# Editing a minibinder against CheW

The target was the chemotaxis protein CheW from Pseudomonadota.

Target sequence: MSKGHDMTIDLGRYLQLYFEENEAYLRILDQQLDAQTNLQPANEGMRVAIRAAHSIKGSSGAFGFDEVVKLAQMLELVLRQVERQGTWMGADQLALCREAVVVLRQLLVLRRQGGTADTAEVEILSGHLAECLAEAPVTGV

Starting binder sequence: SEREAAIRGFERTLEQIRDLQDVLFDAADFFRDRGEPEEAEAVEALIEAMSELYKRVFDLLVRVA

Here is the predicted structure of the unmutated complex.
Amino acid sequence: MSKGHDMTIDLGRYLQLYFEENEAYLRILDQQLDAQTNLQPANEGMRVAIRAAHSIKGSSGAFGFDEVVKLAQMLELVLRQVERQGTWMGADQLALCREAVVVLRQLLVLRRQGGTADTAEVEILSGHLAECLAEAPVTGV
Amino acid sequence: SEREAAIRGFERTLEQIRDLQDVLFDAADFFRDRGEPEEAEAVEALIEAMSELYKRVFDLLVRVA
Repeated sequence: MSKGHDMTIDLGRYLQLYFEENEAYLRILDQQLDAQTNLQPANEGMRVAIRAAHSIKGSSGAFGFDEVVKLAQMLELVLRQVERQGTWMGADQLALCREAVVVLRQLLVLRRQGGTADTAEVEILSGHLAECLAEAPVTGV
Repeated sequence: SEREAAIRGFERTLEQIRDLQDVLFDAADFFRDRGEPEEAEAVEALIEAMSELYKRVFDLLVRVA
């Protein structure tokens, strides 16, 4: 049991901090996405959401949770696209971003329990988010 | 001990990286509010570089164990 003894480093402590922080970021994402439905372009709210998604991506990379990194990155890219355009989120974009938050929460629960992530839903959702990025409003002139 | 001091130093470094990212996010917002997107993008690239630094510092912290 010498490896489980935490005289030198307690990875469990860092994992607990990771889960607590990222659950808080997911709550922030929920709050900001709920606020995006019908108000003036809320750059501050979008910026808060972008920071939350980025933070999930960054910390998850440190633990090698690749499925979380991938989905958080796709979410961040879509949020940044919306913020750069200065427009309201389309209904489809908003629904996909909300679904990404739901799936991210599910992935964190699995990782917290020591489970292996099922990446099929991540691949499908990432593909849909990528379609949002390809739909950029460059043609509005 | 020397090991414990190194661990605390790496932990402090991780916290400082996150604090700097928060400041850099504010700087990016400042440039976007001024209509200076190229400068904002440069700051965002620094934020991404800080995320890579965080990962590398965390890897070192794990290796001290």

Nothing was measured at the bench: every structure and outcome here is a computed prediction.

## E11N

Predicted affinity fell with E11N. Glu11, on the binder's first helix, had formed a salt bridge with target Arg13 and both packed against and hydrogen-bonded to target Tyr14. The mutant could not be placed with confidence. Asparagine is shorter and uncharged, so it may have been unable to keep those contacts.

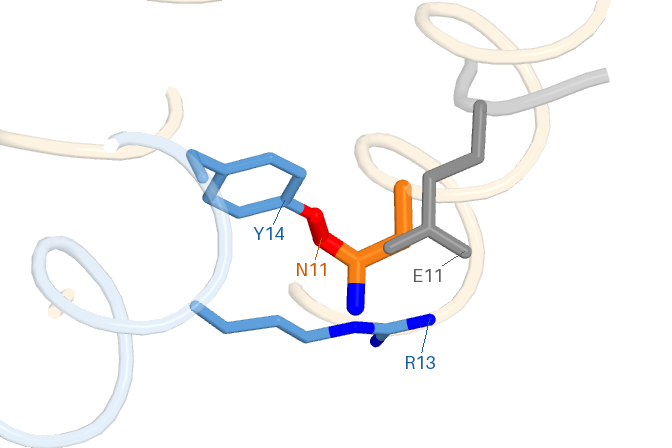
E11N beside target Arg13 and Tyr14, with the old side chain gray, the new one orange and target residues blue. The close-ups each come from a single predicted structure, whose polar contacts are dashed; some don't hold up in repeat predictions, and the text doesn't count them.

## F25S/D33Q

F25S/D33Q brought a large fall in predicted affinity. On the first helix, Phe25 had rested against target Arg51 and His54, while Asp33 had paired with target Arg47. No reliable binding mode emerged. Removing an aromatic ring and a complementary charge could each have hurt, and this mutant did not separate the two.

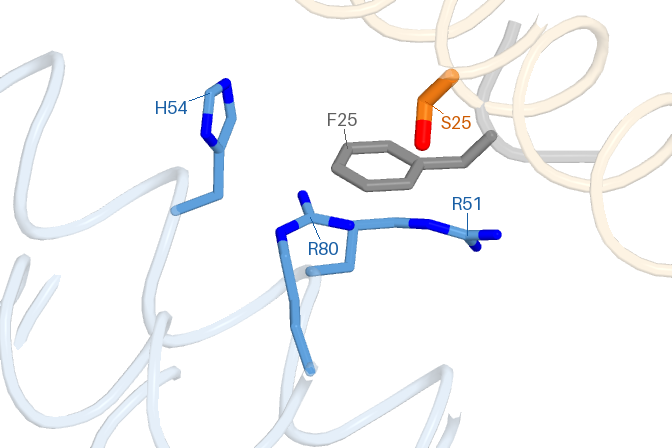
The F25S edit near target Arg51, His54 and Arg80.

## E11R

With E11R, predicted affinity fell below that of the incumbent, still the starting design. Arginine offered length, but put a positive charge where glutamate had paired with target Arg13. Repulsion or a poorer fit against target Tyr14 was plausible, though the mutant's position was too uncertain to show either.

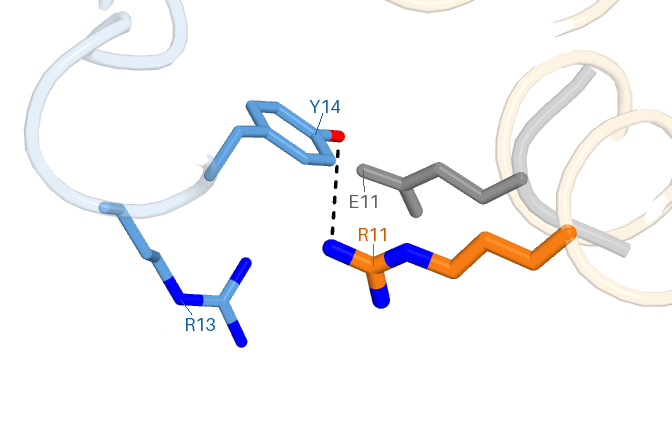
E11R with target Arg13 and Tyr14.

## E11F/D22N

Predicted affinity also dropped for E11F/D22N. Phenylalanine could in principle stack on target Tyr14, but could not reproduce Glu11's hydrogen bond or salt bridge. Binder Asp22, further along the first helix, had only grazed target Arg51. The modelled complex was unreliable, and neither edit could be singled out.

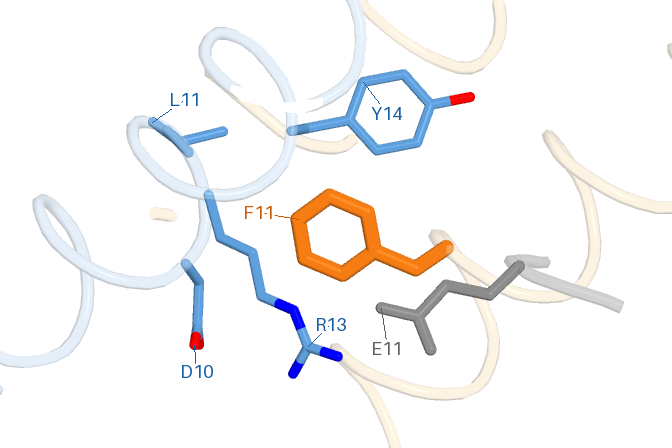
The E11F edit among target Asp10, Leu11, Arg13 and Tyr14.

## F25Y

F25Y lowered predicted affinity. The edit added just a hydroxyl to the ring that had packed against target Arg51 and His54, yet the mutant found no convincing placement. This suggested a close-fitting site with little tolerance for an added polar group.

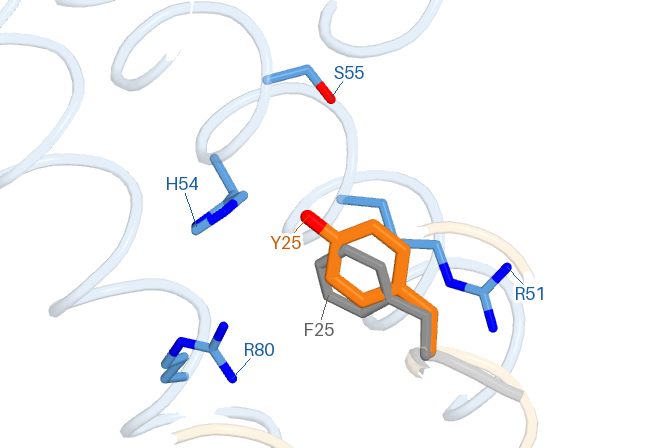
F25Y laid onto the earlier design's pose, with target Arg51, His54, Ser55 and Arg80.

## E48R

Predicted affinity declined with E48R. Glu48, on the binder's second helix, had hydrogen-bonded to target His54 and formed a salt bridge with target Lys57, while lying close to the like charge of target Glu76. Arginine might have suited Glu76 but would have opposed Lys57. The mutant's arrangement was uncertain, so a losing trade between those charges was only an inference.

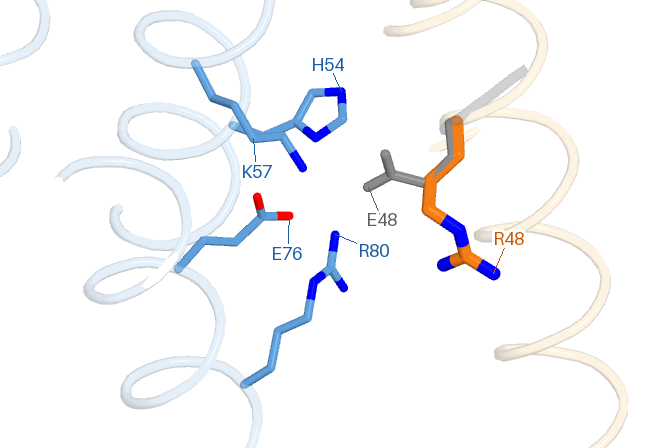
E48R overlaid on the earlier design's pose, near target His54, Lys57, Glu76 and Arg80.

## A65T

A65T left predicted affinity essentially unchanged. Ala65, in the loop at the binder's C-terminus, had brushed target Ile9, and threonine brushed target Tyr14 instead. One glancing contact replaced another, and the starting design remained the incumbent.

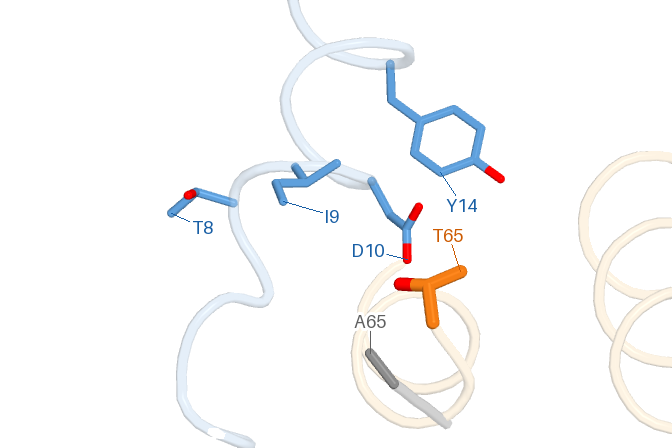
A65T near target Thr8, Ile9, Asp10 and Tyr14.

## E48L

For E48L, predicted affinity fell. Leucine removed the charge near target Glu76, but also the means to bond with target His54 and Lys57, and no dependable pose was found. Together with E48R, this suggested that glutamate's favorable contacts outweighed its awkward neighbor.

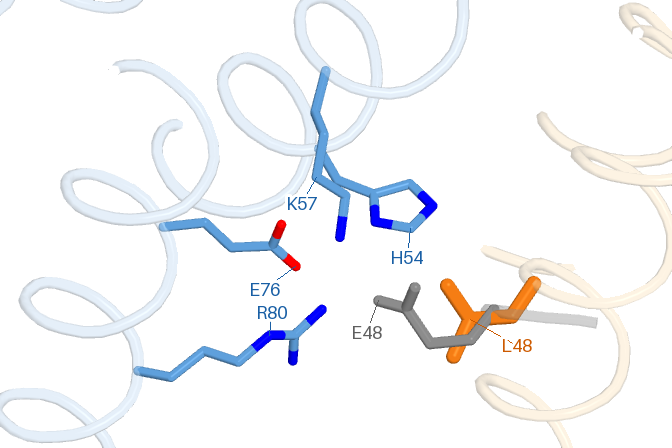
E48L with target His54, Lys57, Glu76 and Arg80.

## F25Y/D33Q

The F25Y/D33Q mutant lost predicted affinity. It altered the ring against target Arg51 and His54 and removed the charge paired with target Arg47, leaving the binder's placement unresolved. F25Y had caused a comparable fall alone, so little could be concluded about Asp33.

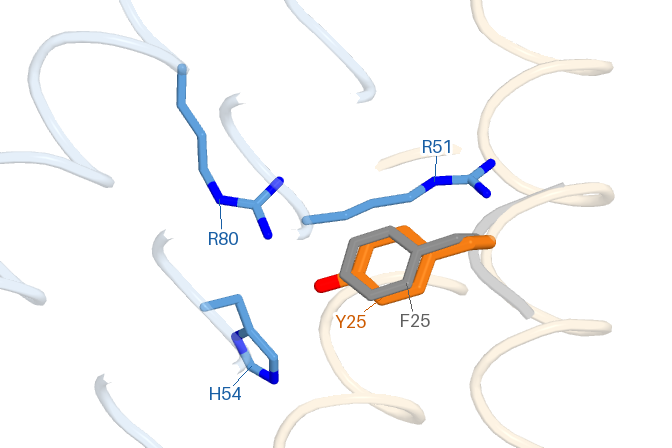
The F25Y edit laid onto the earlier design's pose, beside target Arg51, His54 and Arg80.

## R18Q/S51D

Predicted affinity rose sharply with R18Q/S51D. On the first helix, Arg18 had formed a salt bridge with target Glu21, whereas Gln18 made no lasting target contact. On the second, Asp51 kept the hydrogen bond that Ser51 had made to target His54.

The contacts alone did not explain the gain. Both edits made the binder more negative, which may have suited a target face rich in arginine and lysine, but their shares were not separated. This mutant became the incumbent, and both edits were carried forward.

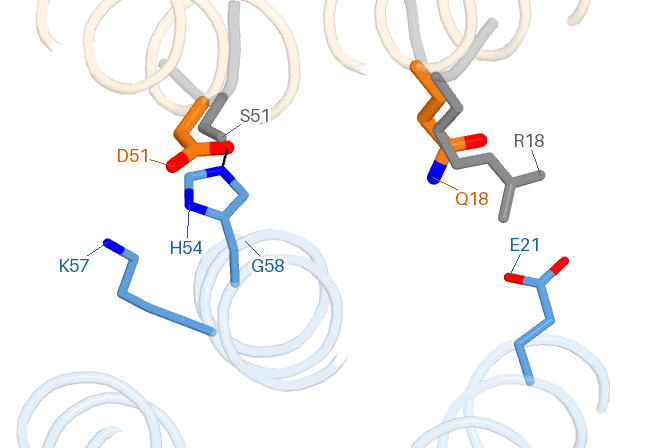
S51D and R18Q with target Glu21, His54, Lys57 and Gly58.

## I47R

I47R sent predicted affinity steeply down from the new incumbent. Ile47, on the second helix, had packed against target His54, and the mutant had no trustworthy pose. A long, positively charged side chain probably fitted poorly where a compact hydrophobic one had sat, especially on an already basic surface.

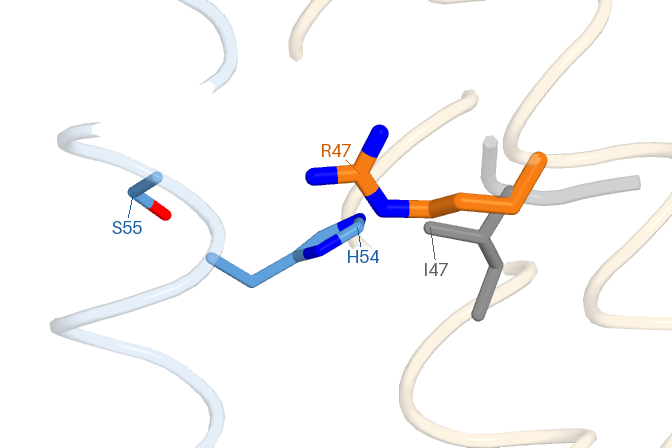
I47R beside target His54 and Ser55.

## Y54D

Predicted affinity fell with Y54D. The binder's Tyr54, on the second helix, had packed against target Ala62, while aspartate kept no steady contact. The short, charged side chain apparently could not replace the ring over this small nonpolar residue. Extra negative charge was therefore not favored everywhere.

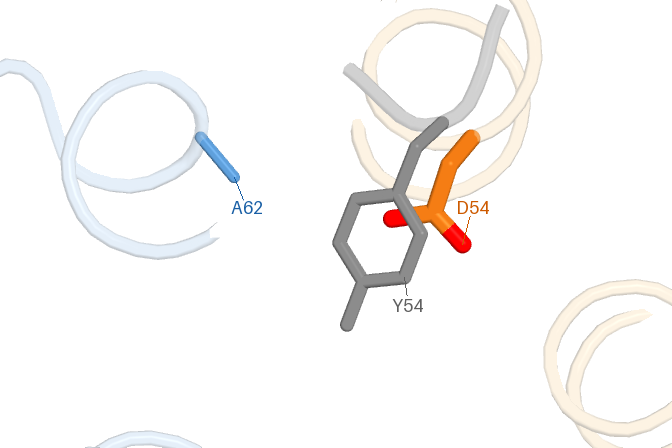
Y54D opposite target Ala62.

## F25Q/E44V

A large fall in predicted affinity followed F25Q/E44V. Phe25 had packed against target Arg51 and His54. Glu44, on the second helix, had lain against target Arg80 and formed salt bridges with both it and Arg84. The mutant could not be positioned reliably. Losing either the ring or the charge could have contributed.

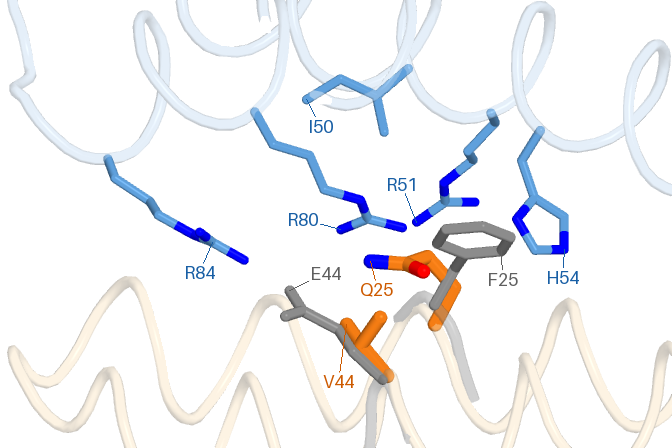
F25Q and E44V laid onto the earlier design's pose, with target Ile50, Arg51, His54, Arg80 and Arg84.

## A65L

A65L raised predicted affinity. In the incumbent, the terminal Ala65 had packed against target Ile9, whereas leucine reached target Asp10, Leu11 and Tyr14. Its larger hydrophobic side chain probably covered this patch in a way that the smaller, more polar threonine had not, although threonine was tried in an earlier background. The incumbent now carried R18Q/S51D/A65L.

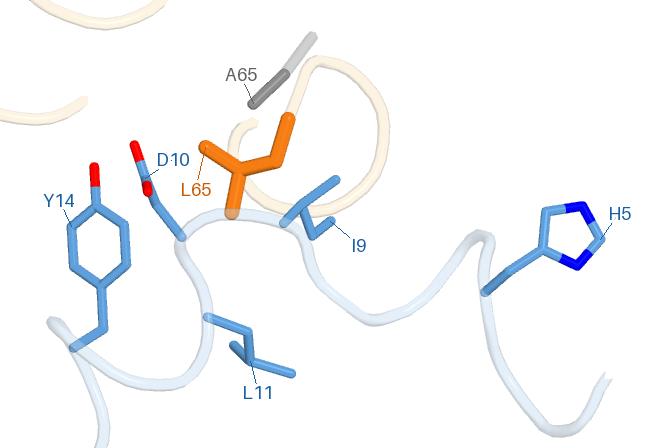
A65L among target His5, Ile9, Asp10, Leu11 and Tyr14.

## L20I

Predicted affinity held about level with L20I. Neither leucine nor isoleucine at this first-helix position kept contact with the target, consistent with a conservative swap outside the interface. The edit was not kept.

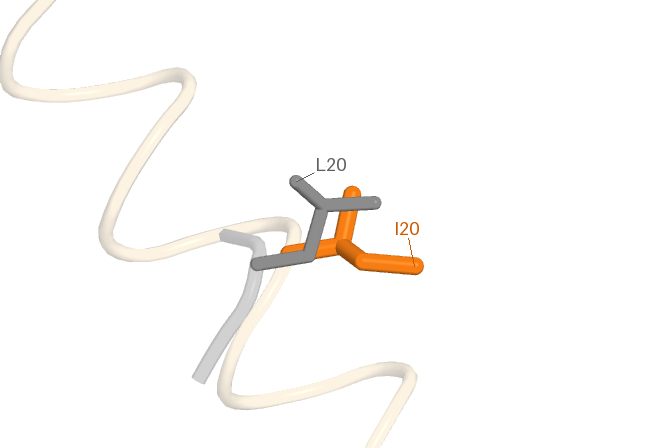
L20I, with no target residue close enough to be drawn.

## R32W

With R32W, predicted affinity rose. Arg32, on the first helix, had only skimmed target Arg47 and Glu83. Tryptophan packed against target Arg84, and binder Glu44 regained a salt bridge to that residue, a contact that had come and gone between designs. A broad aromatic ring suits arginine's flat, charged end, and removing a positive charge from this basic area may also have helped. R32W joined the incumbent.

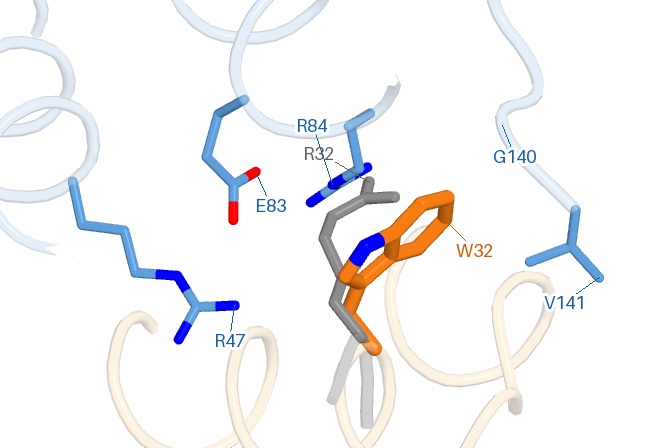
R32W with target Arg47, Glu83, Arg84, Gly140 and Val141.

## E4V

E4V made no appreciable difference to predicted affinity. Position 4, near the start of the binder's first helix, had no persistent target contact as either glutamate or valine. The incumbent kept Glu4.

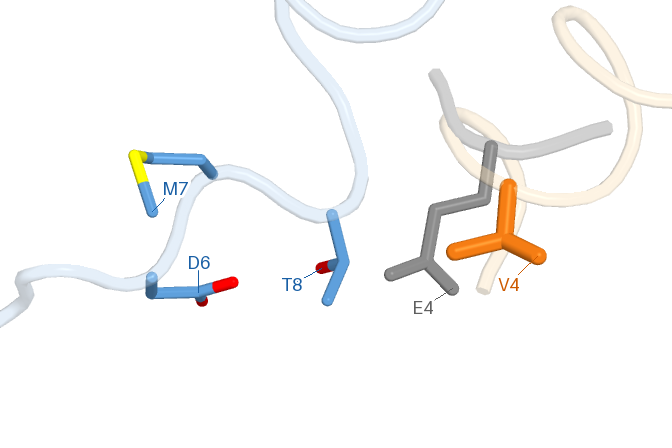
E4V with target Asp6, Met7 and Thr8.

## D51N

Predicted affinity fell with D51N. The binder's Asn51 still hydrogen-bonded to target His54, as aspartate and the original serine had, so the presence of that bond did not explain the difference. Because asparagine is nearly the same size as aspartate, the result pointed to the negative charge, perhaps strengthening the bond or complementing nearby target Lys57. It also suggested that S51D had contributed to the earlier gain.

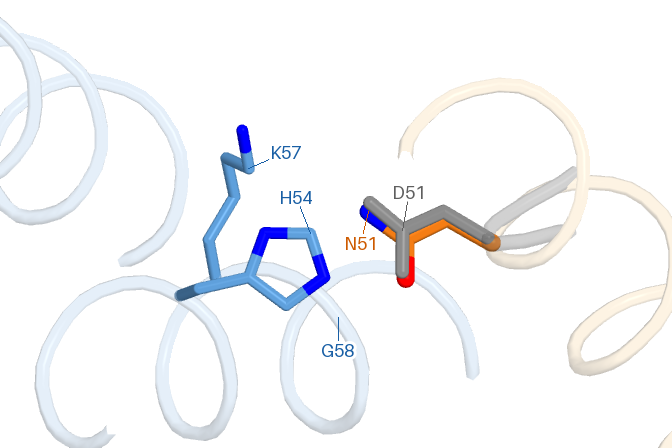
D51N beside target His54, Lys57 and Gly58.

## E11L/Q21F

E11L/Q21F cut predicted affinity heavily. In the incumbent, Glu11 packed against and hydrogen-bonded to target Tyr14, though it no longer bridged to Arg13. Binder Gln21, also on the first helix, made only slight contact with target His54. The mutant's binding mode was unresolved. Leucine could not supply the hydrogen bond, in keeping with the other losses at position 11, but the bulky Phe21 might also have interfered.

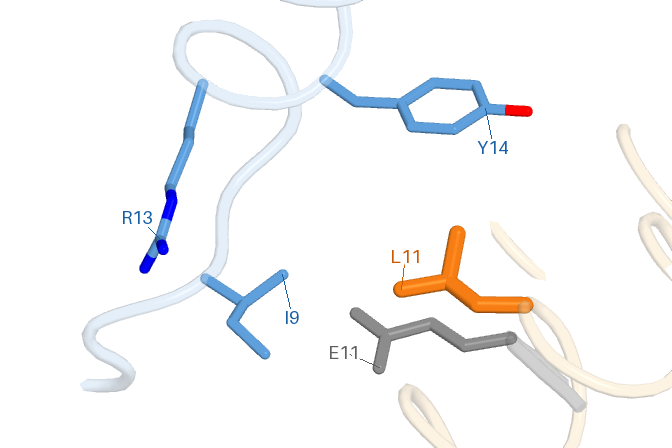
The E11L edit near target Ile9, Arg13 and Tyr14.

## The final design

The best design overall carried R18Q/R32W/S51D/A65L. Its predicted affinity was far above that of the starting design, and its interface was modelled with confidence.

Final binder sequence: SEREAAIRGFERTLEQIQDLQDVLFDAADFFWDRGEPEEAEAVEALIEAMDELYKRVFDLLVRVL

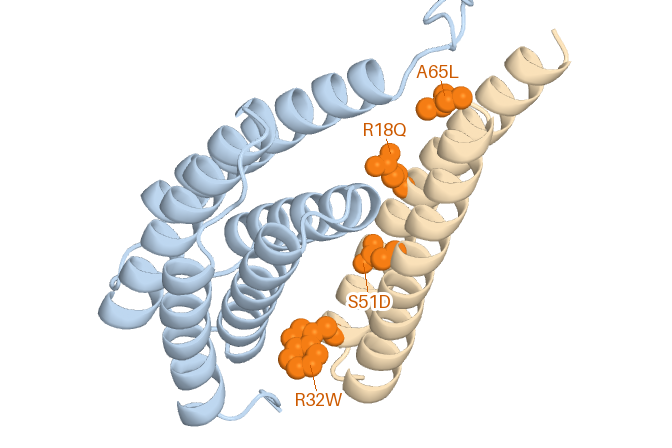
The whole final complex, with the target pale blue, the binder pale orange and the side chains that differ from the start as orange spheres.

## What this target wants from a binder

The predictions favored acidic side chains facing the target's basic residues. Binder Asp26, Asp29 and Asp33 paired with target Arg47 and Arg51, Glu44 with target Arg80 and Arg84, and Glu48 with target Lys57. Of these, only Glu48 was edited alone, and it was preferred to both arginine and leucine. At binder position 51, facing target His54, aspartate did better than its neutral counterpart. At position 11, glutamate against target Tyr14 was favored over every replacement tried, although two came with a second edit.

Well-fitted nonpolar side chains carried the rest of the modelled interface. The predictions favored binder Phe25 against target Arg51 and His54, Ile47 against target His54, and Tyr54 over target Ala62. Binder Phe58 and Leu61 packed against target Tyr14, with Phe58 also reaching Ala62 and Phe63, but neither was varied. At the edges, larger side chains improved on marginal contacts: Trp32 against target Arg84, and Leu65 against target Leu11 and Tyr14.

The predictions argued against arginine at binder positions 11, 47 and 48, against neutralizing Glu11, Glu48 or Asp51, and against adding even a hydroxyl to Phe25 or trading the Tyr54 ring for a short acid. The edits tried at positions 4 and 20, which lacked steady target contacts, offered no predicted benefit.